# A nanobody against the helix and strand edge of Clostridium P-II

This site on the nitrogen regulatory protein P-II from Clostridium posed a mixed chemical problem. A helix carried acidic side chains beside hydrophobic ones, and a neighbouring strand offered backbone groups for hydrogen bonding. A binder had to cover the nonpolar surface without leaving polar groups cut off from both water and partners.

Target sequence: MELLVTILEENENIEDIMLEFTKLGIKGSTIIDSQGMANILSECEEFNLFSSLKLLMNDGRAQKKTILTVLKSDMVDSAIKAIKSVVKDLDAPGGGIIFTVPVGRVEGIPL

Starting nanobody (VHH): QVQLVESGGGLVQAGGSLRLSCAASGFTVSTAPNAWYRQAPGKQRELVAAIRTSGSLKYADFVKGRFTISRGNAKNTVYLQMNSLSVEDTAVYYCATIIKYPGGPYLFYWGQGTQVTVSS

All structures and outcomes here were computed, and none was tested experimentally. Residues are numbered sequentially along each chain, not by an antibody scheme. Each step made a mutation in the working design, the best variant up to that point, and was compared with it.

## The helix face and the adjoining strand

The first step, R52H, replaced a CDR2 arginine that formed a salt bridge with target D16. Following this mutation, predicted binding was reduced. The variant could not be placed on the target with confidence. Histidine is shorter and mostly neutral, so it probably could not maintain the charge pair.

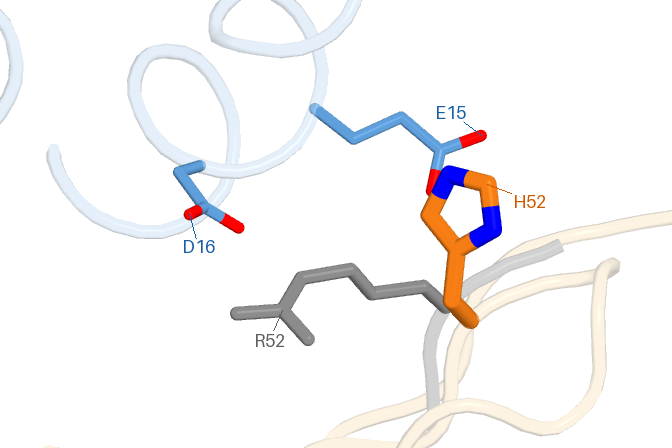
R52H overlaid on the earlier design's pose, with the old side chain gray, the new one orange, and target E15 and D16 blue. In every panel, a dashed line is a polar contact in that particular model; the text follows the consensus of the predictions, so the two can differ.

Y106L changed a CDR3 tyrosine that lay against target M18 and I31 while its backbone hydrogen-bonded to that of target S29. The mutation undermined the modelled interaction, and no reliable arrangement emerged. Leucine has the same backbone groups, which suggested that the loss came from removing the broad aromatic side chain.

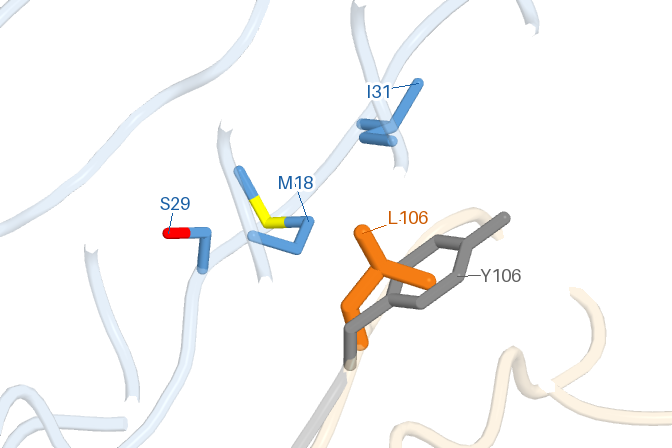
Y106L with target M18, S29 and I31.

I98E put an acid in place of a CDR3 isoleucine that rested on target M18 and L19. Predicted binding was worse than that of the working design. The new contacts were uncertain, but burying a carboxylate against hydrophobic side chains would be costly.

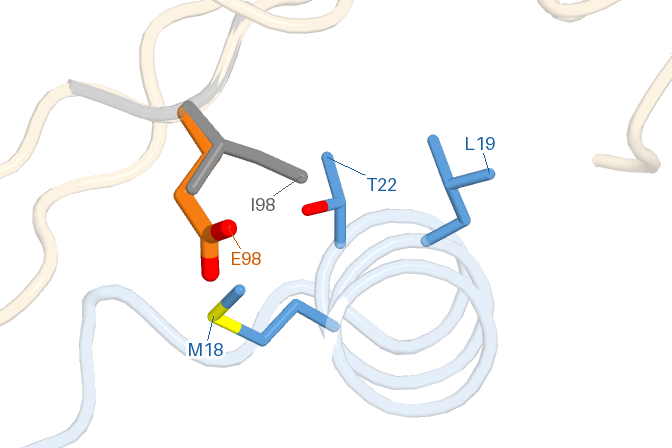
I98E overlaid on the earlier pose, with target M18, L19 and T22.

R52E reversed the charge of the arginine paired with target D16. This variant was predicted to bind less strongly and had no dependable pose. A glutamate would forfeit the salt bridge and might be repelled by target E15 and D16.

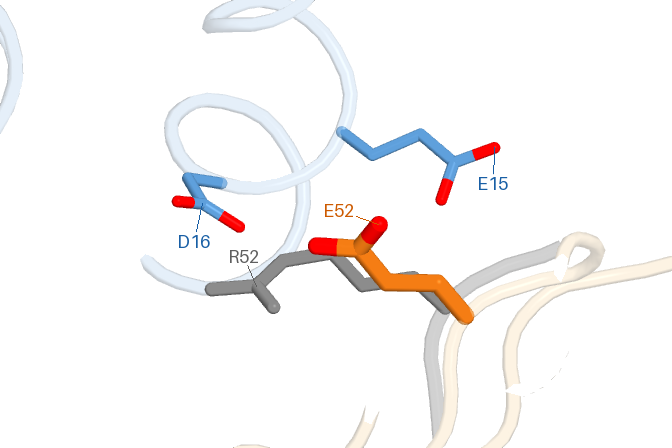
R52E overlaid on the earlier pose, with target E15 and D16.

I98L exchanged the isoleucine on target M18 and L19 for its isomer. Following the exchange, computed binding was reduced, and the docking was uncertain. Since leucine is similarly hydrophobic, the position seemed to depend on isoleucine's shape as well as its nonpolar character.

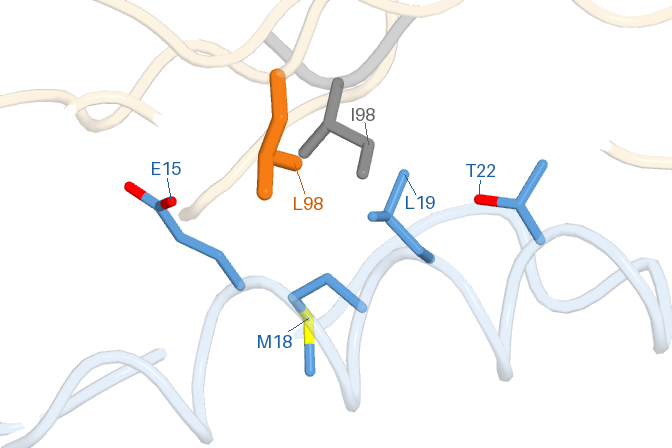
I98L with target E15, M18, L19 and T22.

K58F placed an aromatic ring where a CDR2 lysine also formed a salt bridge with target D16. The predicted interaction was weakened, leaving no trustworthy model of the contacts. Phenylalanine presumably offered the aspartate nothing to replace the positive charge.

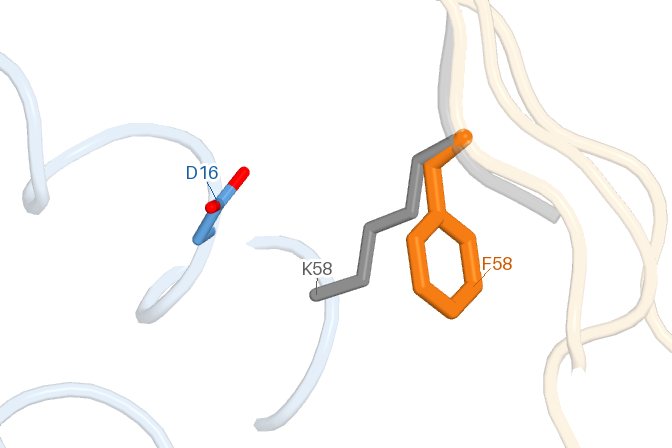
K58F overlaid on the earlier pose, with target D16.

T53K altered a CDR2 threonine that hydrogen-bonded to target E15 through both its side chain and its backbone. Modelled binding was poorer than that of the working design, and the pose was unresolved. Although lysine complements glutamate in charge, its long side chain probably could not reproduce the close hydroxyl contact.

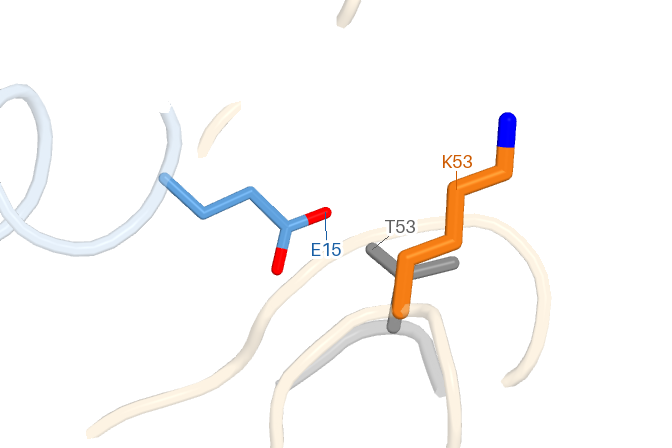
T53K with target E15.

A50V enlarged a CDR2 alanine that sat against target L19. The variant was expected to bind less strongly. Its placement was unclear, but valine's extra methyl groups may have crowded the leucine. The starting sequence therefore remained the working design.

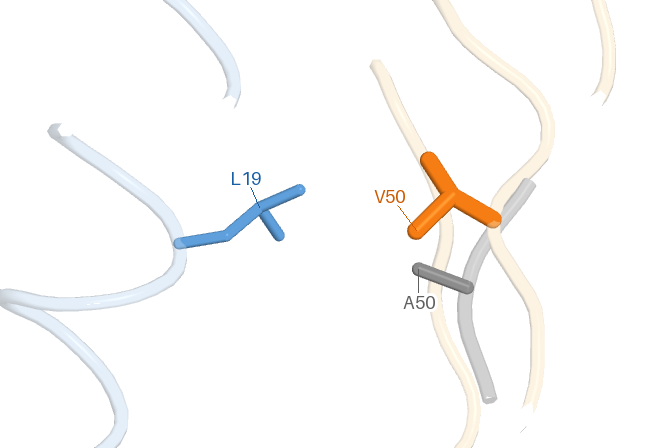
A50V with target L19.

## CDR3 beside the target strand

P105L replaced a CDR3 proline that only grazed target S29 and T30. Following this mutation, predicted binding was greatly enhanced, and L105 was carried forward. The leucine brushed the same residues just as lightly, so these contacts did not explain the gain. Removing proline's ring may have let the loop backbone settle more favorably along the strand.

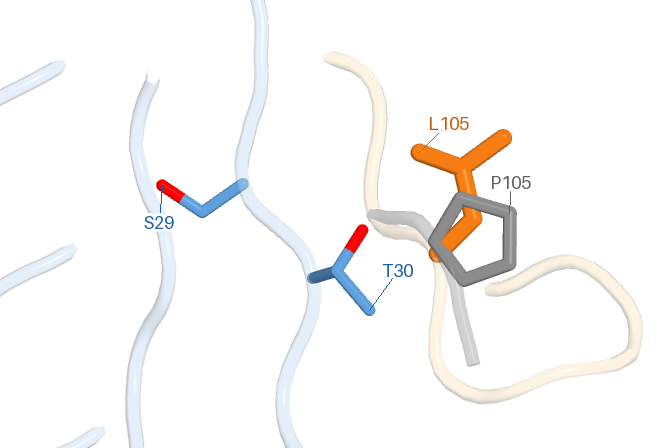
P105L with target S29 and T30.

L107D, made in the new working design, changed a CDR3 leucine in marginal contact with target K27 and G28. The mutation severely undermined the computed interaction. No convincing pose was found, despite the prospect of pairing with the lysine. Leucine may have supported the loop's conformation in a way that its sparse target contacts did not reveal.

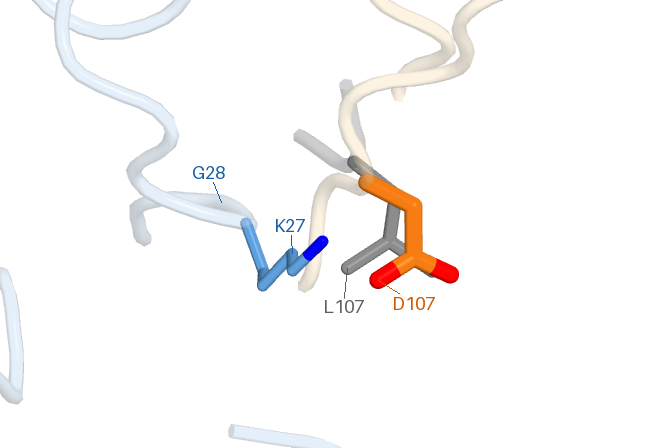
L107D overlaid on the earlier pose, with target K27 and G28.

## CDR2 at the acidic patch

T53I substituted a nonpolar, similarly branched residue for the threonine bonded to target E15. Predicted binding was far worse than that of the working design, with no settled binding geometry. Together with T53K, this pointed to the hydroxyl group, since neither positive charge nor branching made up for its absence.

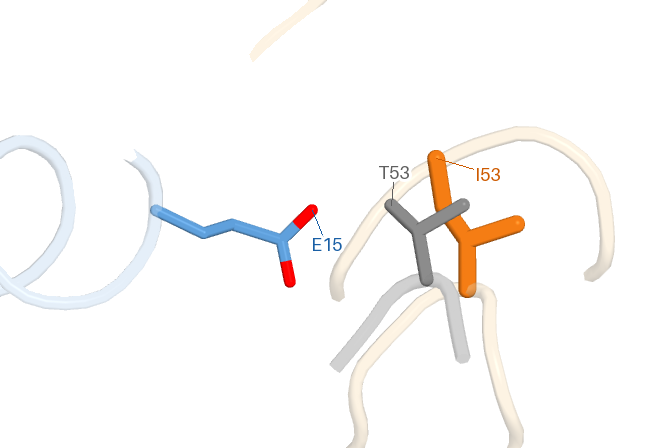
T53I overlaid on the earlier pose, with target E15.

K58Y put tyrosine in place of the lysine paired with target D16. The variant was predicted to bind much less strongly and could not be positioned reliably. Tyrosine can donate a hydrogen bond, but like phenylalanine it is bulky and uncharged, and either property could have accounted for the loss.

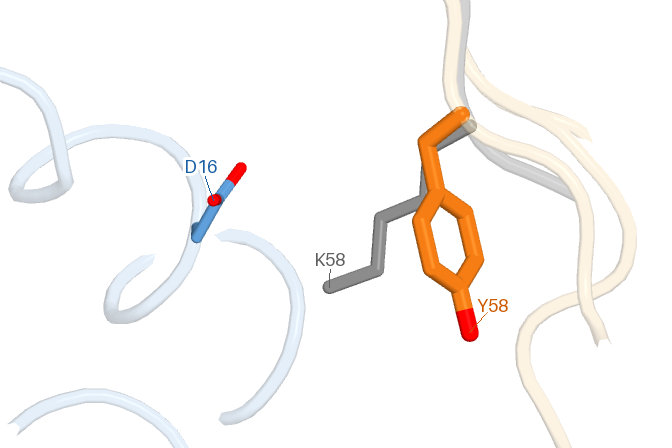
K58Y with target D16.

## Along the helix and its connecting loop

F108A trimmed a CDR3 phenylalanine that contacted target M18, F21, T22, I26, K27 and G28 and shared a backbone hydrogen bond with K27. Following this mutation, modelled binding was enhanced, and A108 joined L105 in the working design. Alanine kept only the packing against target T22 and the backbone bond. The ring may have fitted with some strain, so that a smaller residue seated the loop better despite touching less of the target.

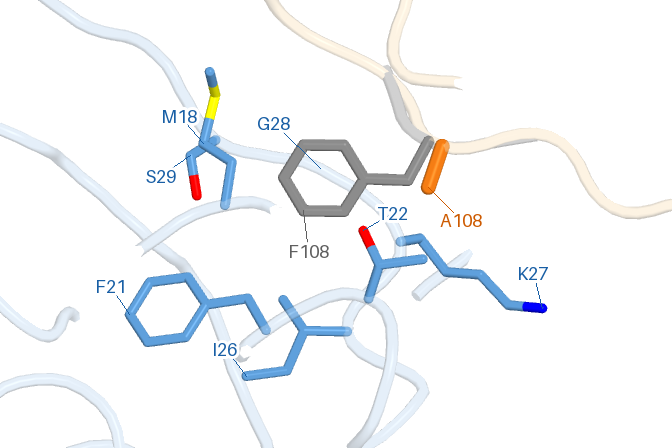
F108A with target M18, F21, T22, I26, K27, G28 and S29.

R52Y introduced an aromatic residue at the arginine that bridged to target D16. The predicted interaction was greatly weakened, and the contacts could not be assigned with confidence. Histidine, glutamate and tyrosine had all fared worse here, consistent with a need for a long, positively charged side chain.

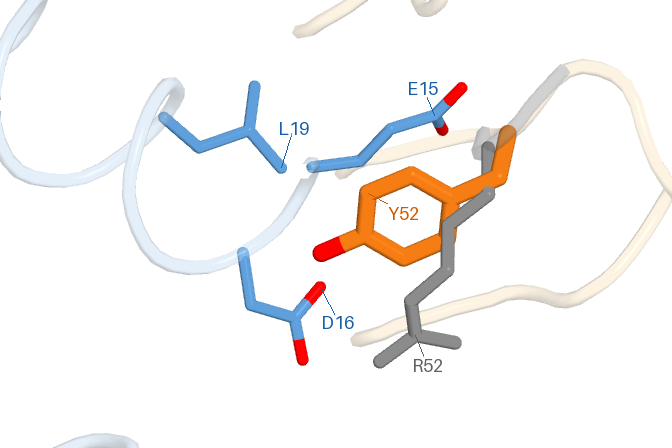
R52Y overlaid on the earlier pose, with target E15, D16 and L19.

A108G removed the methyl group that touched target T22, at the residue whose backbone bonded to target K27. Computed binding was far worse than that of the working design. The backbone bond survived, but the T22 contact disappeared, as did the packing of binder A50 on target L19. Lost packing and glycine's flexibility may have loosened the wider interface, leaving alanine the best fit of the sizes tried.

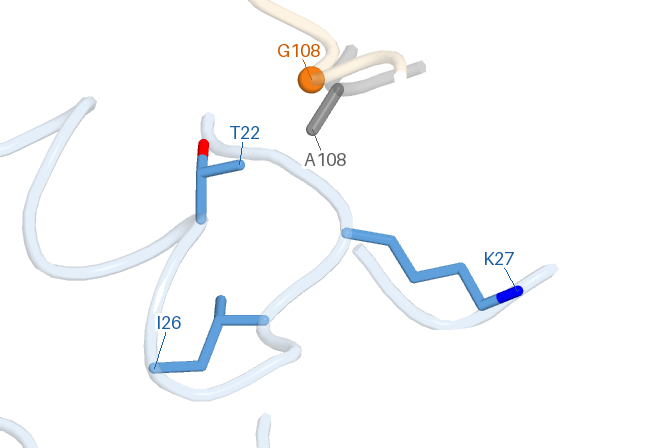
A108G with target T22, I26 and K27.

## CDR3 at the rim of the site

L107R placed a positive charge at the leucine that lightly touched target K27, G28 and, in this working design, I109. The variant was expected to bind far less strongly and gave no credible pose. Repulsion from the lysine was possible, but aspartate had also done badly, so a preference for a nonpolar residue better fitted both results.

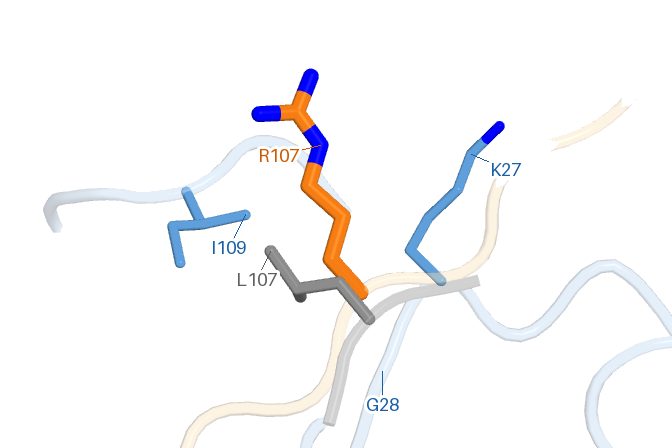
L107R overlaid on the earlier pose, with target K27, G28 and I109.

G103Y added a large side chain to a CDR3 glycine that scarcely reached target T30. Following this mutation, predicted binding was essentially unaltered, and the working design kept its glycine. Tyrosine made the same faint contact, suggesting that its ring lay largely outside the interface.

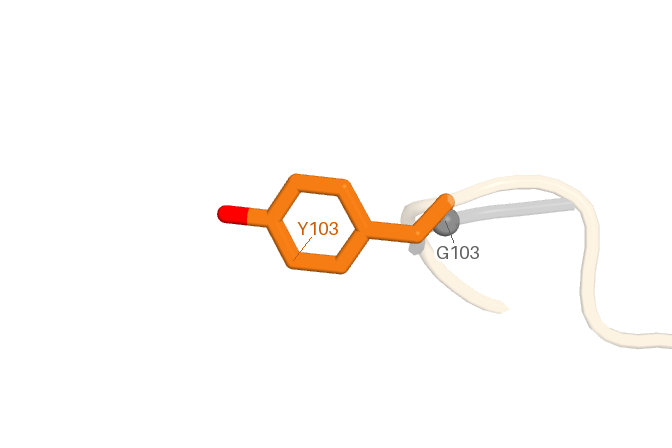
G103Y, with no target residue close enough to be drawn.

## The interface as a whole

The best design was P105L+F108A: QVQLVESGGGLVQAGGSLRLSCAASGFTVSTAPNAWYRQAPGKQRELVAAIRTSGSLKYADFVKGRFTISRGNAKNTVYLQMNSLSVEDTAVYYCATIIKYPGGLYLAYWGQGTQVTVSS

Its predicted binding was far better than that of the start, and its interface was modelled with moderate confidence. In this complex, binder L105 packed against target I109, and binder G104 formed a backbone hydrogen bond with target I31. Neither contact could be credited to one mutation alone.

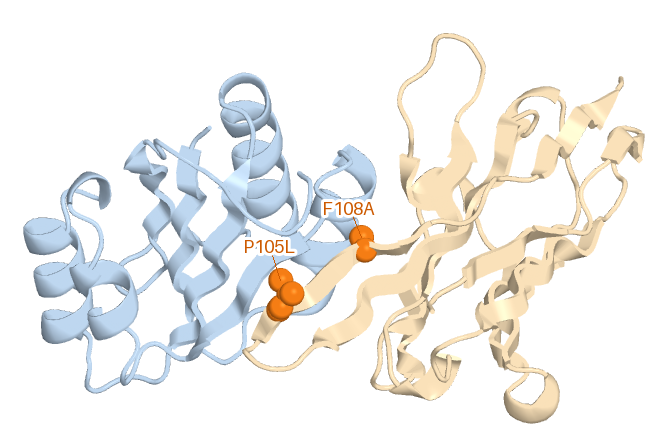
The whole final complex, with the target pale blue, the binder pale orange, and the side chains changed by P105L+F108A as orange spheres.

At the acidic patch, the predictions favored long cationic side chains, binder R52 and K58, against target D16, and the short hydroxyl side chain of binder T53 against target E15. On the hydrophobic face around target M18 and L19, they favored a small A50, a branched I98 and an aromatic Y106. Binder P33, Y37 and W110 also contacted the helix but were never varied.

Along the strand edge, the favored CDR3 paired its backbone at G104, Y106 and A108 with target I31, S29 and K27, respectively. It did best with leucine at 105 and 107 and alanine at 108, while 103 tolerated tyrosine without benefit. The predictions argued against losing CDR2's positive charges or the T53 hydroxyl, enlarging A50, reshaping I98 and placing charge at 98 or 107. They also disfavored proline at 105, leucine at 106, and either phenylalanine or glycine at 108.